Substitutions in an antibody Fv against an MftR C-terminal domain-containing protein

The target is the MftR C-terminal domain-containing protein from Anaeromyxobacter.

Target sequence: MLDAVMIGGRELRPAPLTLRGIHALMKAGHVSKLPGYAELPDHEQLVLMVGFVAAALGVEESWLWDNVGVADFDALRRLFEGVLLASRLVGEKPEPGEAVSR

Starting Fv, numbered sequentially along each chain: VH: EVQLVESGGGLVQPGGSLRLSCAASGFTFSDYLMNWVRQAPGKGLEWVSYIWPDGSYIYYADSVKGRFTISRDNAKNSLYLQMNSLRAEDTAVYYCARRSRGDGGLIYIEGFAYWGQGTLVTVSS VL: DIVMTQSPLSLPVTPGEPASISCRSSQSLGPFSPFTYLDWYLQKPGQSPQLLIYLVSNRYSGVPDRFSGSGSGTDFTLKISRVEAEDVGVYYCMQLGRPTTFGQGTRLEIK

The two are predicted to dock like this:
């Protein structure tokens, strides 16, 4: 189970995306950017991170923008990782058909 | 099976142009971010450029910006590199490369798992 | 650009002995990413590069367990617990980003 973090006096816990969350991310154009996240410009990485965390946890994006300080970036990154893992958006093994025999 | 086959290399004079192609098969090409990586004879690897699946993000190494144009045709499963204003230092084997994704995931977590055999570009008088 | 600096650049090894290759980045990797995209590649003589290690420490499918990666921050290491003849080639570290950059390479040779 992924650990909760404290940001802005709130305890935030990673959670899987729901259909409502996915729909919000699709409308914002964020889902199509997720596969190449590492290759996005830094500011776009931040936007996606905030968007995914907000959508998964049911918190307002504006609250995150206003309450996550530079000192909280590590906590925000951990939440984002937790959201991706809980939603099974990051595989643990090579894609089927791409694996080299072991 | 995933296959990447580069072509279009050859001998060209400085200031000249050349267009490289990479033919892809064995996977849904339009789902993948694609890269060009080059290697000068006897030298190390140098990343050149990438292009996103839908072409929405393109980025170049500083050494080629303004001279090289990466593109793709998803209907033809092909990646391209248009090289203009070629210089002697562009002499290299050019590889196309694809990242891999984890099982069931959307994010590319593995590096360049698939490489073509390369095509040689020689820029010389 | 993030500069990746490898050492040593040449590494002669007796078969059966361990080998260790260092890779240092000019700055921390991926400040806005949940993962550290630090890879290791081997280019055997006359071949295209092949992926060995991704995300610092994960072996790609089919890579022998004598290869291991570690590190954090700016310092990363590839270790080969017992070098075999087929391990000869040039090893590269790479960080994935904008731009993606490789180390200079470490040529591993059998003494």
């Amino acid at each position: 189970m992924l650990d909760a973090v404290m940001i802005g006096g709130r305890e935030l816990r990673p959670a899987p995306l729901t259909l409502r969350g996915i729909h919000a991310l699709m409308k914002a154009g964020h889902v199509s950017k997720l596969p190449g996240y590492a290759e996005l410009p830094d500011h776009e990485q931040l936007v996606l991170m905030v968007g995914f965390v907000a959508a998964a946890l049911g918190v307002e994006e504006s609250w995150l923008w206003d309450n996550v300080g530079v000192a909280d970036f590590d906590a925000l990154r951990r939440l984002f990782e937790g959201v991706l893992l809980a939603s099974r958006l990051v595989g643990e093994k090579p894609e089927p058909g791409e694996a080299v025999s072991r | 099976e995933v296959q990447l086959v580069e072509s279009g290399g050859g001998l060209v004079q400085p200031g000249g142009s050349l267009r490289l192609s990479c033919a892809a098969s064995g996977f849904t090409f339009s789902d993948y971010l694609m890269n060009w990586v080059r290697q000068a004879p006897g030298k190390g690897l140098e990343w050149v450029s990438y292009i996103w699946p839908d072409g929405s993000y393109i980025y170049y190494a500083d050494s080629v910006k303004g001279r090289f144009t990466i593109s793709r045709d998803n209907a033809k499963n092909s990646l391209y590199l248009q090289m203009n204003s070629l210089r002697a230092e562009d002499t290299a084997v050019y590889y196309c490369a694809r990242r891999s994704r984890g099982d069931g995931g959307l994010i590319y977590i593995e590096g360049f798992a698939y490489w073509g055999q390369g095509t040689l570009v020689t820029v010389s008088s | 650009d993030i500069v990746m600096t490898q050492s040593p650049l040449s590494l002669p090894v007796t078969p059966g002995e361990p080998a260790s290759i260092s890779c240092r980045s000019s700055q921390s990797l991926g400040p806005f990413s949940p993962f550290t995209y630090l890879d290791w590649y081997l280019q055997k003589p006359g071949q295209s590069p092949q992926l060995l290690i991704y995300l610092v420490s994960n072996r790609y499918s089919g890579v022998p367990d004598r290869f291991s990666g570690s590190g954090s921050g700016t310092d990363f290491t590839l270790k080969i617990s017992r070098v075999e003849a087929e391990d000869v080639g040039v090893y590269y570290c790479m960080q994935l980003g904008r731009p993606t950059t490789f180390g200079q390479g470490t040529r591993l040779e059998i003494k």

Every structure and every effect on binding here is a computed prediction rather than a measurement.

Round 1. True or false: VH W52D, in CDR-H2, strengthens binding to the target.

Prediction: False; modelled binding is essentially unchanged. VH Trp52 lies against target Lys33, Gly36 and Leu40, whereas the small aspartate finds no lasting partner. Nearby, VH Tyr57 loses its hydrogen bond to target Lys33 but gains contact with Pro41. The large ring appears dispensable, though the starting design remains the running best.

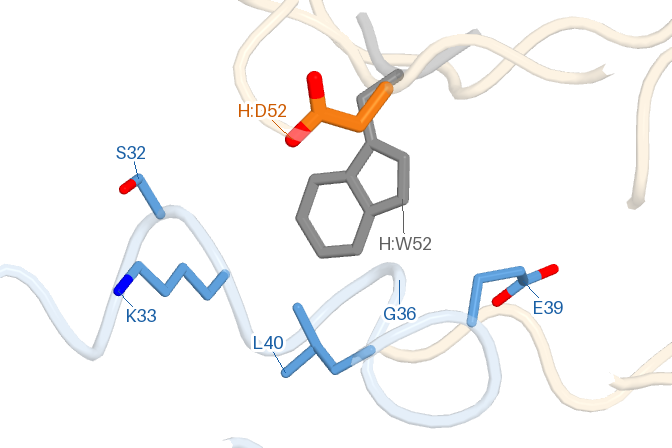
VH W52D beside target Lys33, Gly36 and Leu40, with the old side chain gray, the new one orange and target residues blue. These views use one predicted model apiece and draw its polar contacts as dashes; the description keeps to bonds found in a majority of the models.

Round 2. Does the VL G97S variant, altered in CDR-L3, show enhanced affinity over the running best?

Prediction: No, computed affinity is comparable. Glycine and serine alike only graze target Ala38, so the added hydroxyl seems to have nothing to do. Glycine stays.

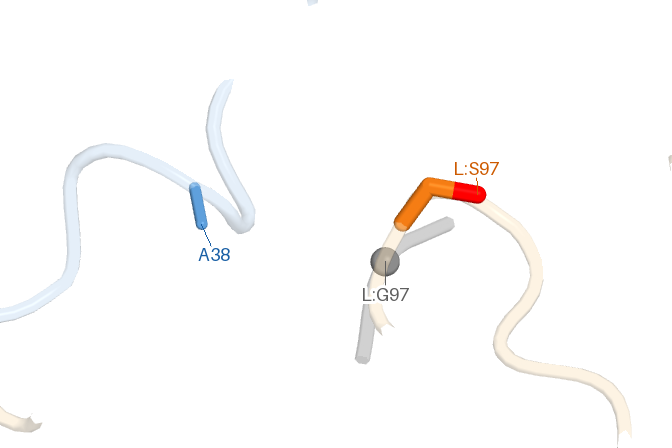
VL G97S near target Ala38.

Round 3. Does VH E110H, in CDR-H3, leave binding intact?

Prediction: Yes, and it is predicted to improve it. The glutamate only brushes target Lys93 and Pro94, and the histidine only brushes target Glu98. Elsewhere, VH Arg98 gains a salt bridge to target Glu95 and VL Tyr60 a hydrogen bond to target Glu98, while VH Tyr108 leaves target Gly36. Removing a negative charge may let this acidic stretch of the target approach. VH His110 is carried forward.

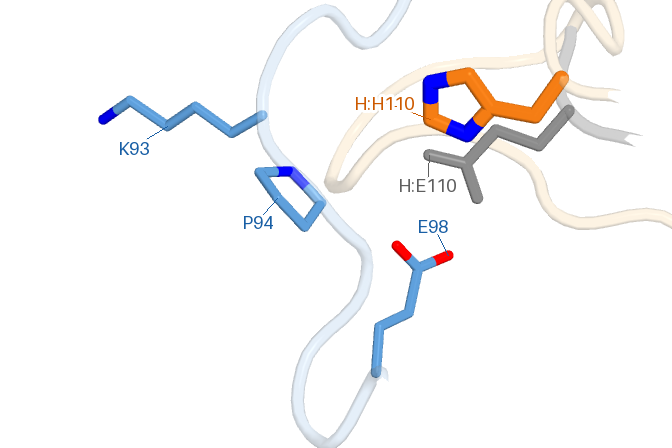
VH E110H with target Lys93, Pro94 and Glu98.

Round 4. Is binding diminished in the CDR-H2 variant VH Y50Q?

Prediction: Yes, modelled binding is diminished. VH Tyr50 rests against target Glu39 and hydrogen-bonds to its backbone. Glutamine still makes a hydrogen bond to that residue, but the ring's packing disappears, as does that of VH Leu33. VH Arg101 also loses a salt bridge to target Glu95. A polar group alone apparently cannot replace the tyrosine, which is kept.

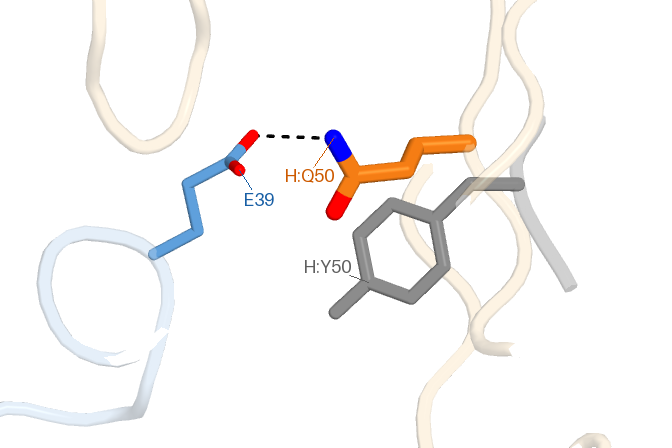
VH Y50Q beside target Glu39.

Round 5. Which label suits VL T36H, in CDR-L1: beneficial, detrimental or neutral?

Prediction: Detrimental. Neither residue holds a steady contact with the target, so direct contacts do not explain the result. VH Ile107 does lose its packing against target Tyr37 and Val90, which suggests an indirect disturbance. Threonine stays.

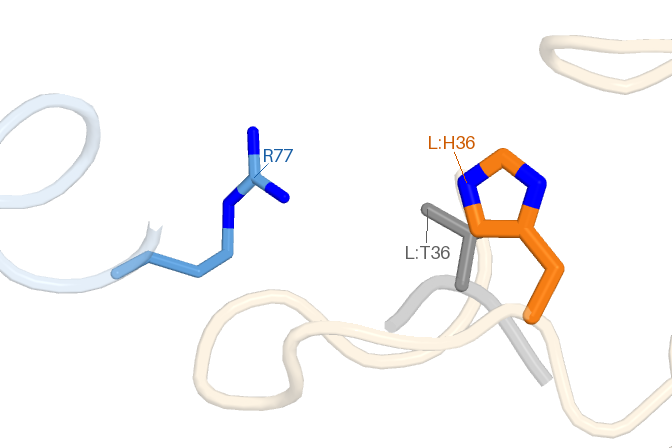
VL T36H with target Arg77.

Round 6. What would you expect from VH Y57F, in CDR-H2?

Prediction: Expect weaker binding, most likely. VH Tyr57 hydrogen-bonds to target Lys33 and Glu44 and packs against both, along with Leu40. Phenylalanine lacks only the hydroxyl, yet retains just a glancing contact with target Lys33. The hydrogen bonds probably hold the ring in place, and the running best keeps its tyrosine.

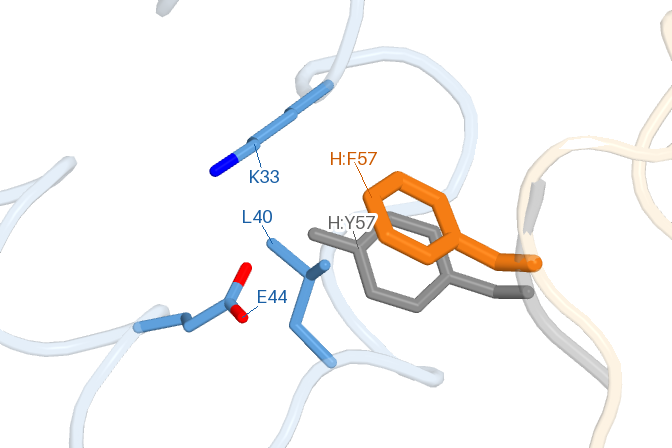
VH Y57F with target Lys33, Leu40 and Glu44.

Round 7. True or false: VL S33N, in CDR-L1, strengthens binding to the target.

Prediction: True, computed binding improves. The serine makes a backbone hydrogen bond to target Arg77. Asparagine instead settles against target Ala38 and hydrogen-bonds to Gln45, its longer amide side chain plausibly reaching a partner that serine cannot. VL Asn33 joins the running best.

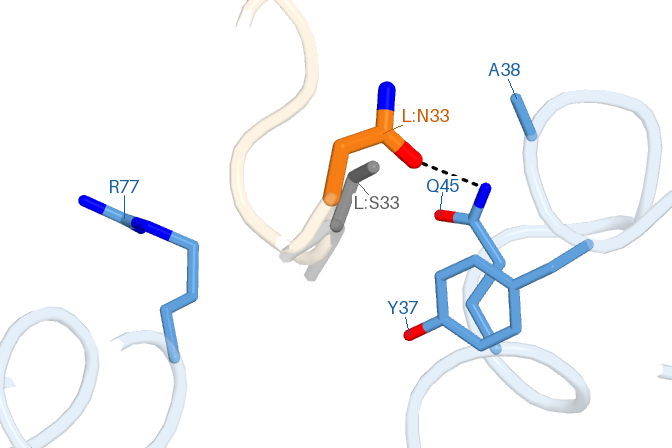
VL S33N among target Tyr37, Ala38, Gln45 and Arg77.

Round 8. Does the CDR-H1 variant VH G26D show enhanced affinity over the running best?

Prediction: No, predicted affinity is comparable. Neither residue engages the target steadily, and a new contact between VL Tyr60 and target Pro94 brings no evident benefit. The substitution is left behind.

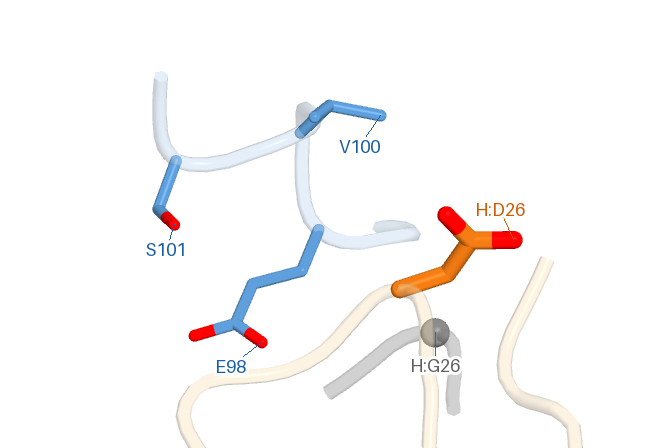
VH G26D with target Glu98, Val100 and Ser101.

Round 9. Does VH F27W, also in CDR-H1, leave binding intact?

Prediction: Yes, modelled binding is essentially untouched. Neither ring has a lasting target contact. The salt bridge from VH Arg98 to target Glu95 disappears, suggesting that this pairing matters little by itself. Phenylalanine stays.

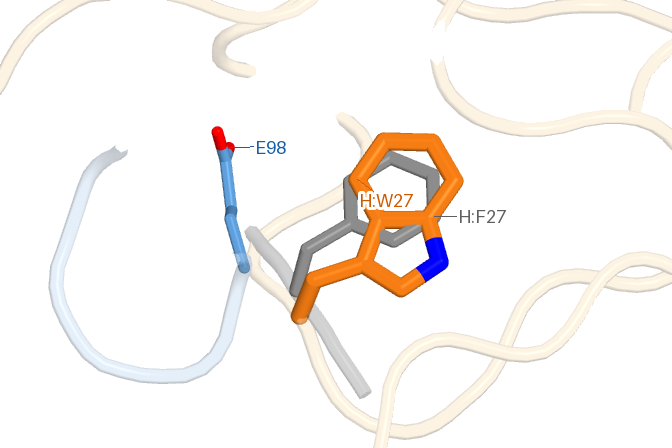
VH F27W with target Glu98.

Round 10. Is binding diminished in the CDR-H3 variant VH G102L?

Prediction: No; it is predicted to be enhanced. Glycine only skims target Gly91, Lys93 and Glu95, while leucine lies along Gly91, Glu92 and Lys93. Its neighbour VH Asp103 gains a backbone-to-backbone hydrogen bond with target Glu92, and VH Arg99 and Tyr108 gain packing against target Glu39 and Gly36, respectively. Leucine may give the target loop a surface to settle on, outweighing the lost salt bridges from VH Arg98 and Arg101 to target Glu95. VH Leu102 is carried forward.

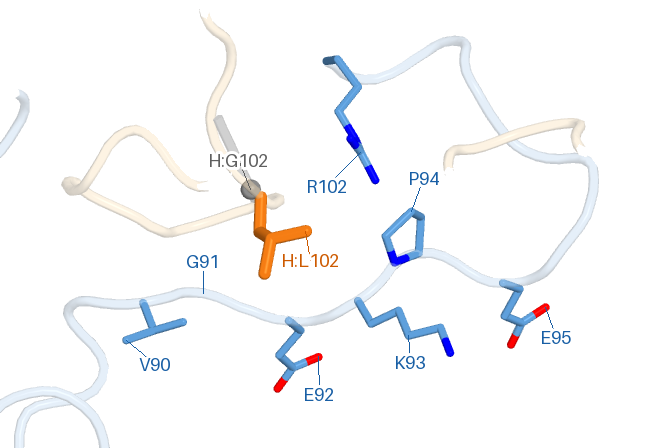
VH G102L along the target stretch from Val90 to Glu95.

Round 11. Which label suits VH H110D, in CDR-H3: beneficial, detrimental or neutral?

Prediction: Detrimental, by a large computed margin. Neither residue contacts the target steadily in this design. VH Leu106 and Tyr108 lose their packing against target Pro35 and Gly36, respectively, although VL gains some contacts. Since both glutamate and aspartate fare worse than histidine, negative charge here is a plausible culprit, acting indirectly. Histidine stays.

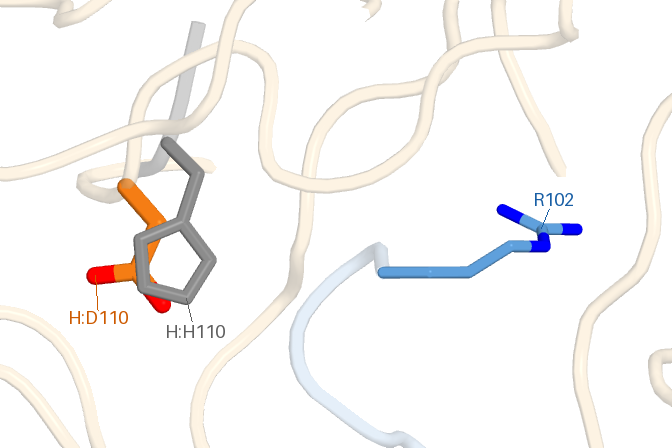
VH H110D with target Arg102.

Round 12. What would you expect if VH R99Y were made in CDR-H3?

Prediction: Expect much weaker binding. VH Arg99 lies against target Glu39 and forms a salt bridge with it, which neutral tyrosine cannot do. The variant cannot be placed reliably on the target, so its contacts are unknown, but losing the charge pair is a reasonable explanation. Arginine is retained.

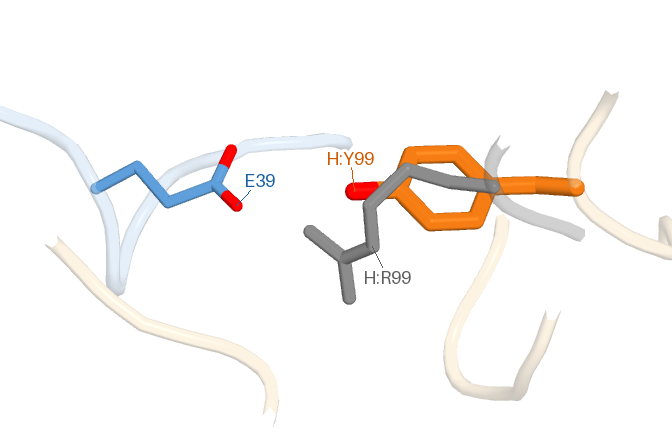
VH R99Y with target Glu39.

Round 13. True or false: VL F35M, in CDR-L1, strengthens binding to the target.

Prediction: False; modelled binding gets far weaker. VL Phe35 sits against target Glu81, Leu84 and Val90, and with methionine no trustworthy arrangement of the complex emerges. This largely nonpolar patch may need a broad, rigid ring more than a flexible chain. Phenylalanine stays.

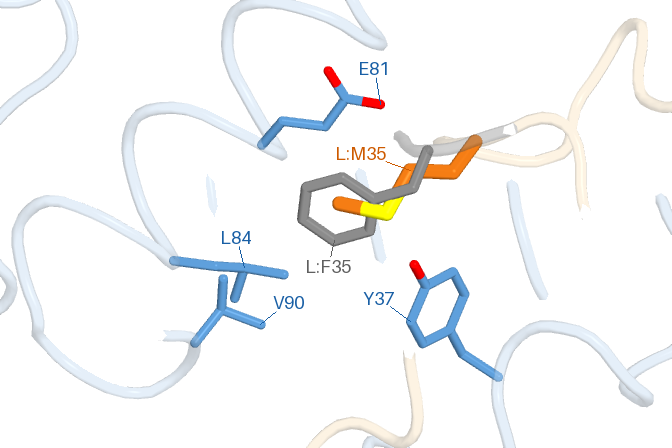
VL F35M with target Tyr37, Glu81, Leu84 and Val90.

Round 14. Does the CDR-L1 variant VL P31G show enhanced affinity over the running best?

Prediction: No, computed affinity is greatly diminished. The backbone of VL Pro31 hydrogen-bonds to target Arg77, whereas glycine merely brushes target Phe73 and Arg77. The backbone bond between VH Asp103 and target Glu92 also goes. Proline restricts a backbone and glycine frees it, so the loop probably depends on that stiffness. Proline is kept.

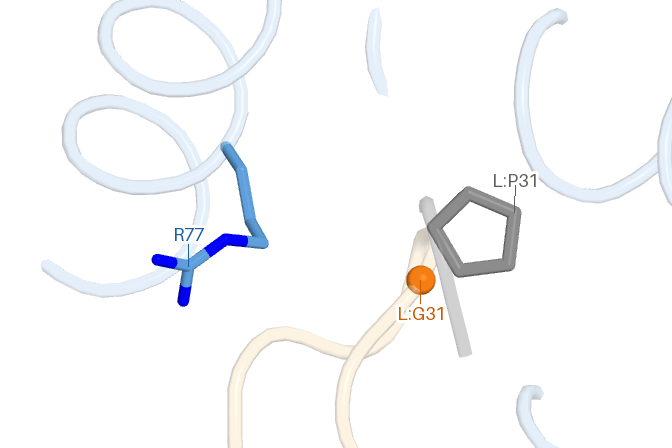
VL P31G beside target Arg77.

Round 15. Does VH I107V, in CDR-H3, leave binding intact?

Prediction: No, it impairs predicted binding. VH Ile107 nestles against target Leu34, Leu84 and Leu89. Valine preserves the backbone hydrogen bond with target Leu89 but packs only against Leu34. One carbon shorter, it seems to underfill this hydrophobic site, and new hydrogen bonds from VH Tyr32 and Tyr114 to target Glu95 and Glu98 do not compensate. Isoleucine stays.

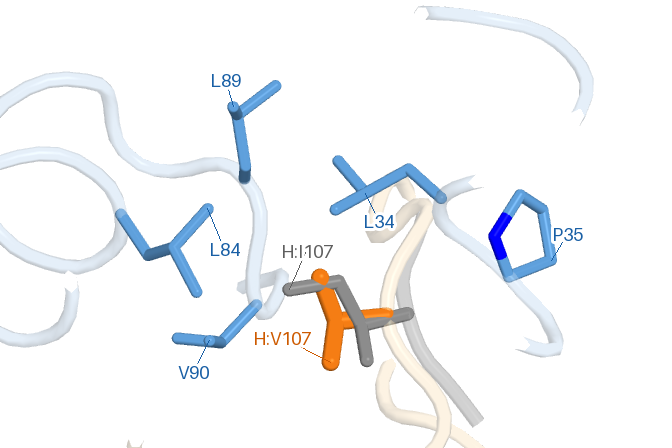
VH I107V among target Leu34, Leu84 and Leu89.

Round 16. Is binding diminished in the CDR-L1 variant VL F32Y?

Prediction: Yes, modelled binding is diminished. VL Phe32 fits against target Asp42, Gln45, Met49 and Phe73, with a backbone hydrogen bond to target Tyr37. With tyrosine, the binder shifts, the new ring scarcely reaches target Arg78, and VL Pro31 loses its bond to target Arg77. The site may have no room for a hydroxyl. Phenylalanine is retained.

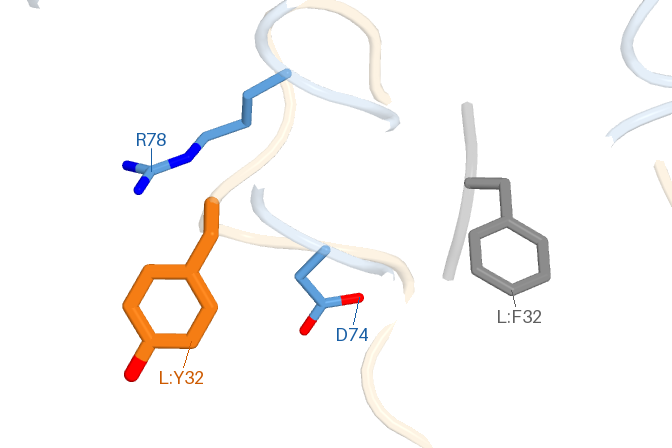
VL F32Y with target Asp74 and Arg78, the old binder overlaid on the new pose.

Round 17. Which label suits VH L102Y, in CDR-H3: beneficial, detrimental or neutral?

Prediction: Detrimental. Tyrosine gives up leucine's packing along target Gly91, Glu92 and Lys93 without finding a steady replacement, and VH Asp103 loses its backbone bond to target Glu92. With glycine apparently too small and tyrosine perhaps too bulky, a medium aliphatic side chain seems to fit. Leucine stays.

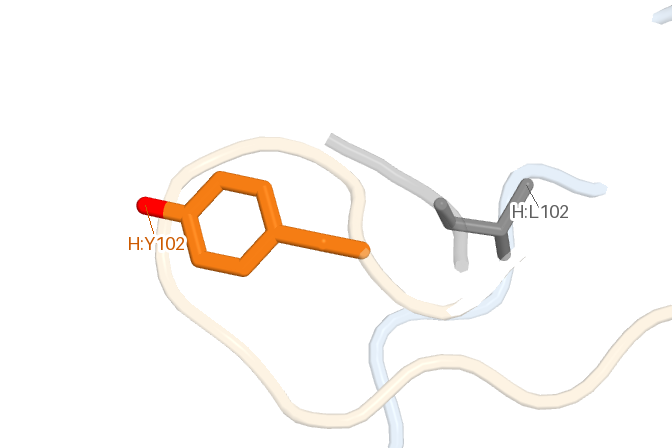
VH L102Y, the old binder overlaid on the new pose, with no target residue near enough to draw.

The overall best design carries VH E110H, VH G102L and VL S33N. It is predicted to bind far better than the starting Fv, with moderate confidence in the modelled interface.

Final sequence: VH: EVQLVESGGGLVQPGGSLRLSCAASGFTFSDYLMNWVRQAPGKGLEWVSYIWPDGSYIYYADSVKGRFTISRDNAKNSLYLQMNSLRAEDTAVYYCARRSRLDGGLIYIHGFAYWGQGTLVTVSS VL: DIVMTQSPLSLPVTPGEPASISCRSSQSLGPFNPFTYLDWYLQKPGQSPQLLIYLVSNRYSGVPDRFSGSGSGTDFTLKISRVEAEDVGVYYCMQLGRPTTFGQGTRLEIK

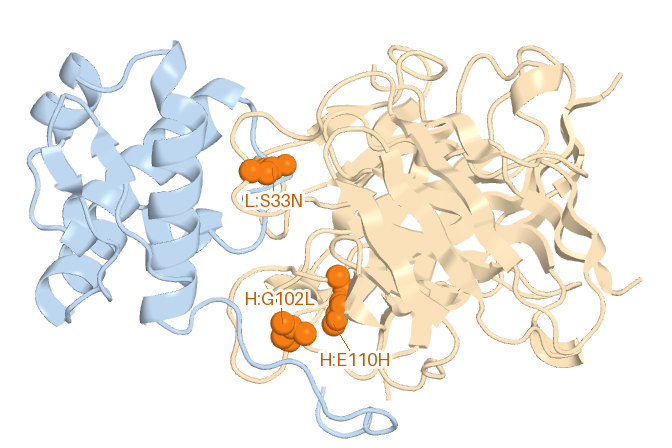
The whole final complex, with the target pale blue, the binder pale orange and side chains that differ from the start as orange spheres.

So what does this target want from a binder? In CDR-H3, the predictions favor well-fitted aliphatic side chains: VH Ile107 against target Leu34, Leu84 and Leu89, and VH Leu102 along target Gly91 to Lys93, accompanied by backbone pairing with that target loop. In CDR-L1, they favor a rigid VL Pro31, phenyl rings at VL positions 32 and 35, and the amide of VL Asn33 reaching target Gln45. Around target Glu39, they favor the positive charge of VH Arg99 and the ring of VH Tyr50, with the hydroxyl of VH Tyr57 linking target Lys33 and Glu44 nearby.

The predictions disfavor an acid at VH position 110, where histidine does better, and histidine in place of VL Thr36, although neither position holds the target directly. They also argue against assuming that a conservative substitution is safe: removing a hydroxyl from VH Tyr57, adding one to VL Phe32 or trimming a carbon from VH Ile107 each weakens computed binding.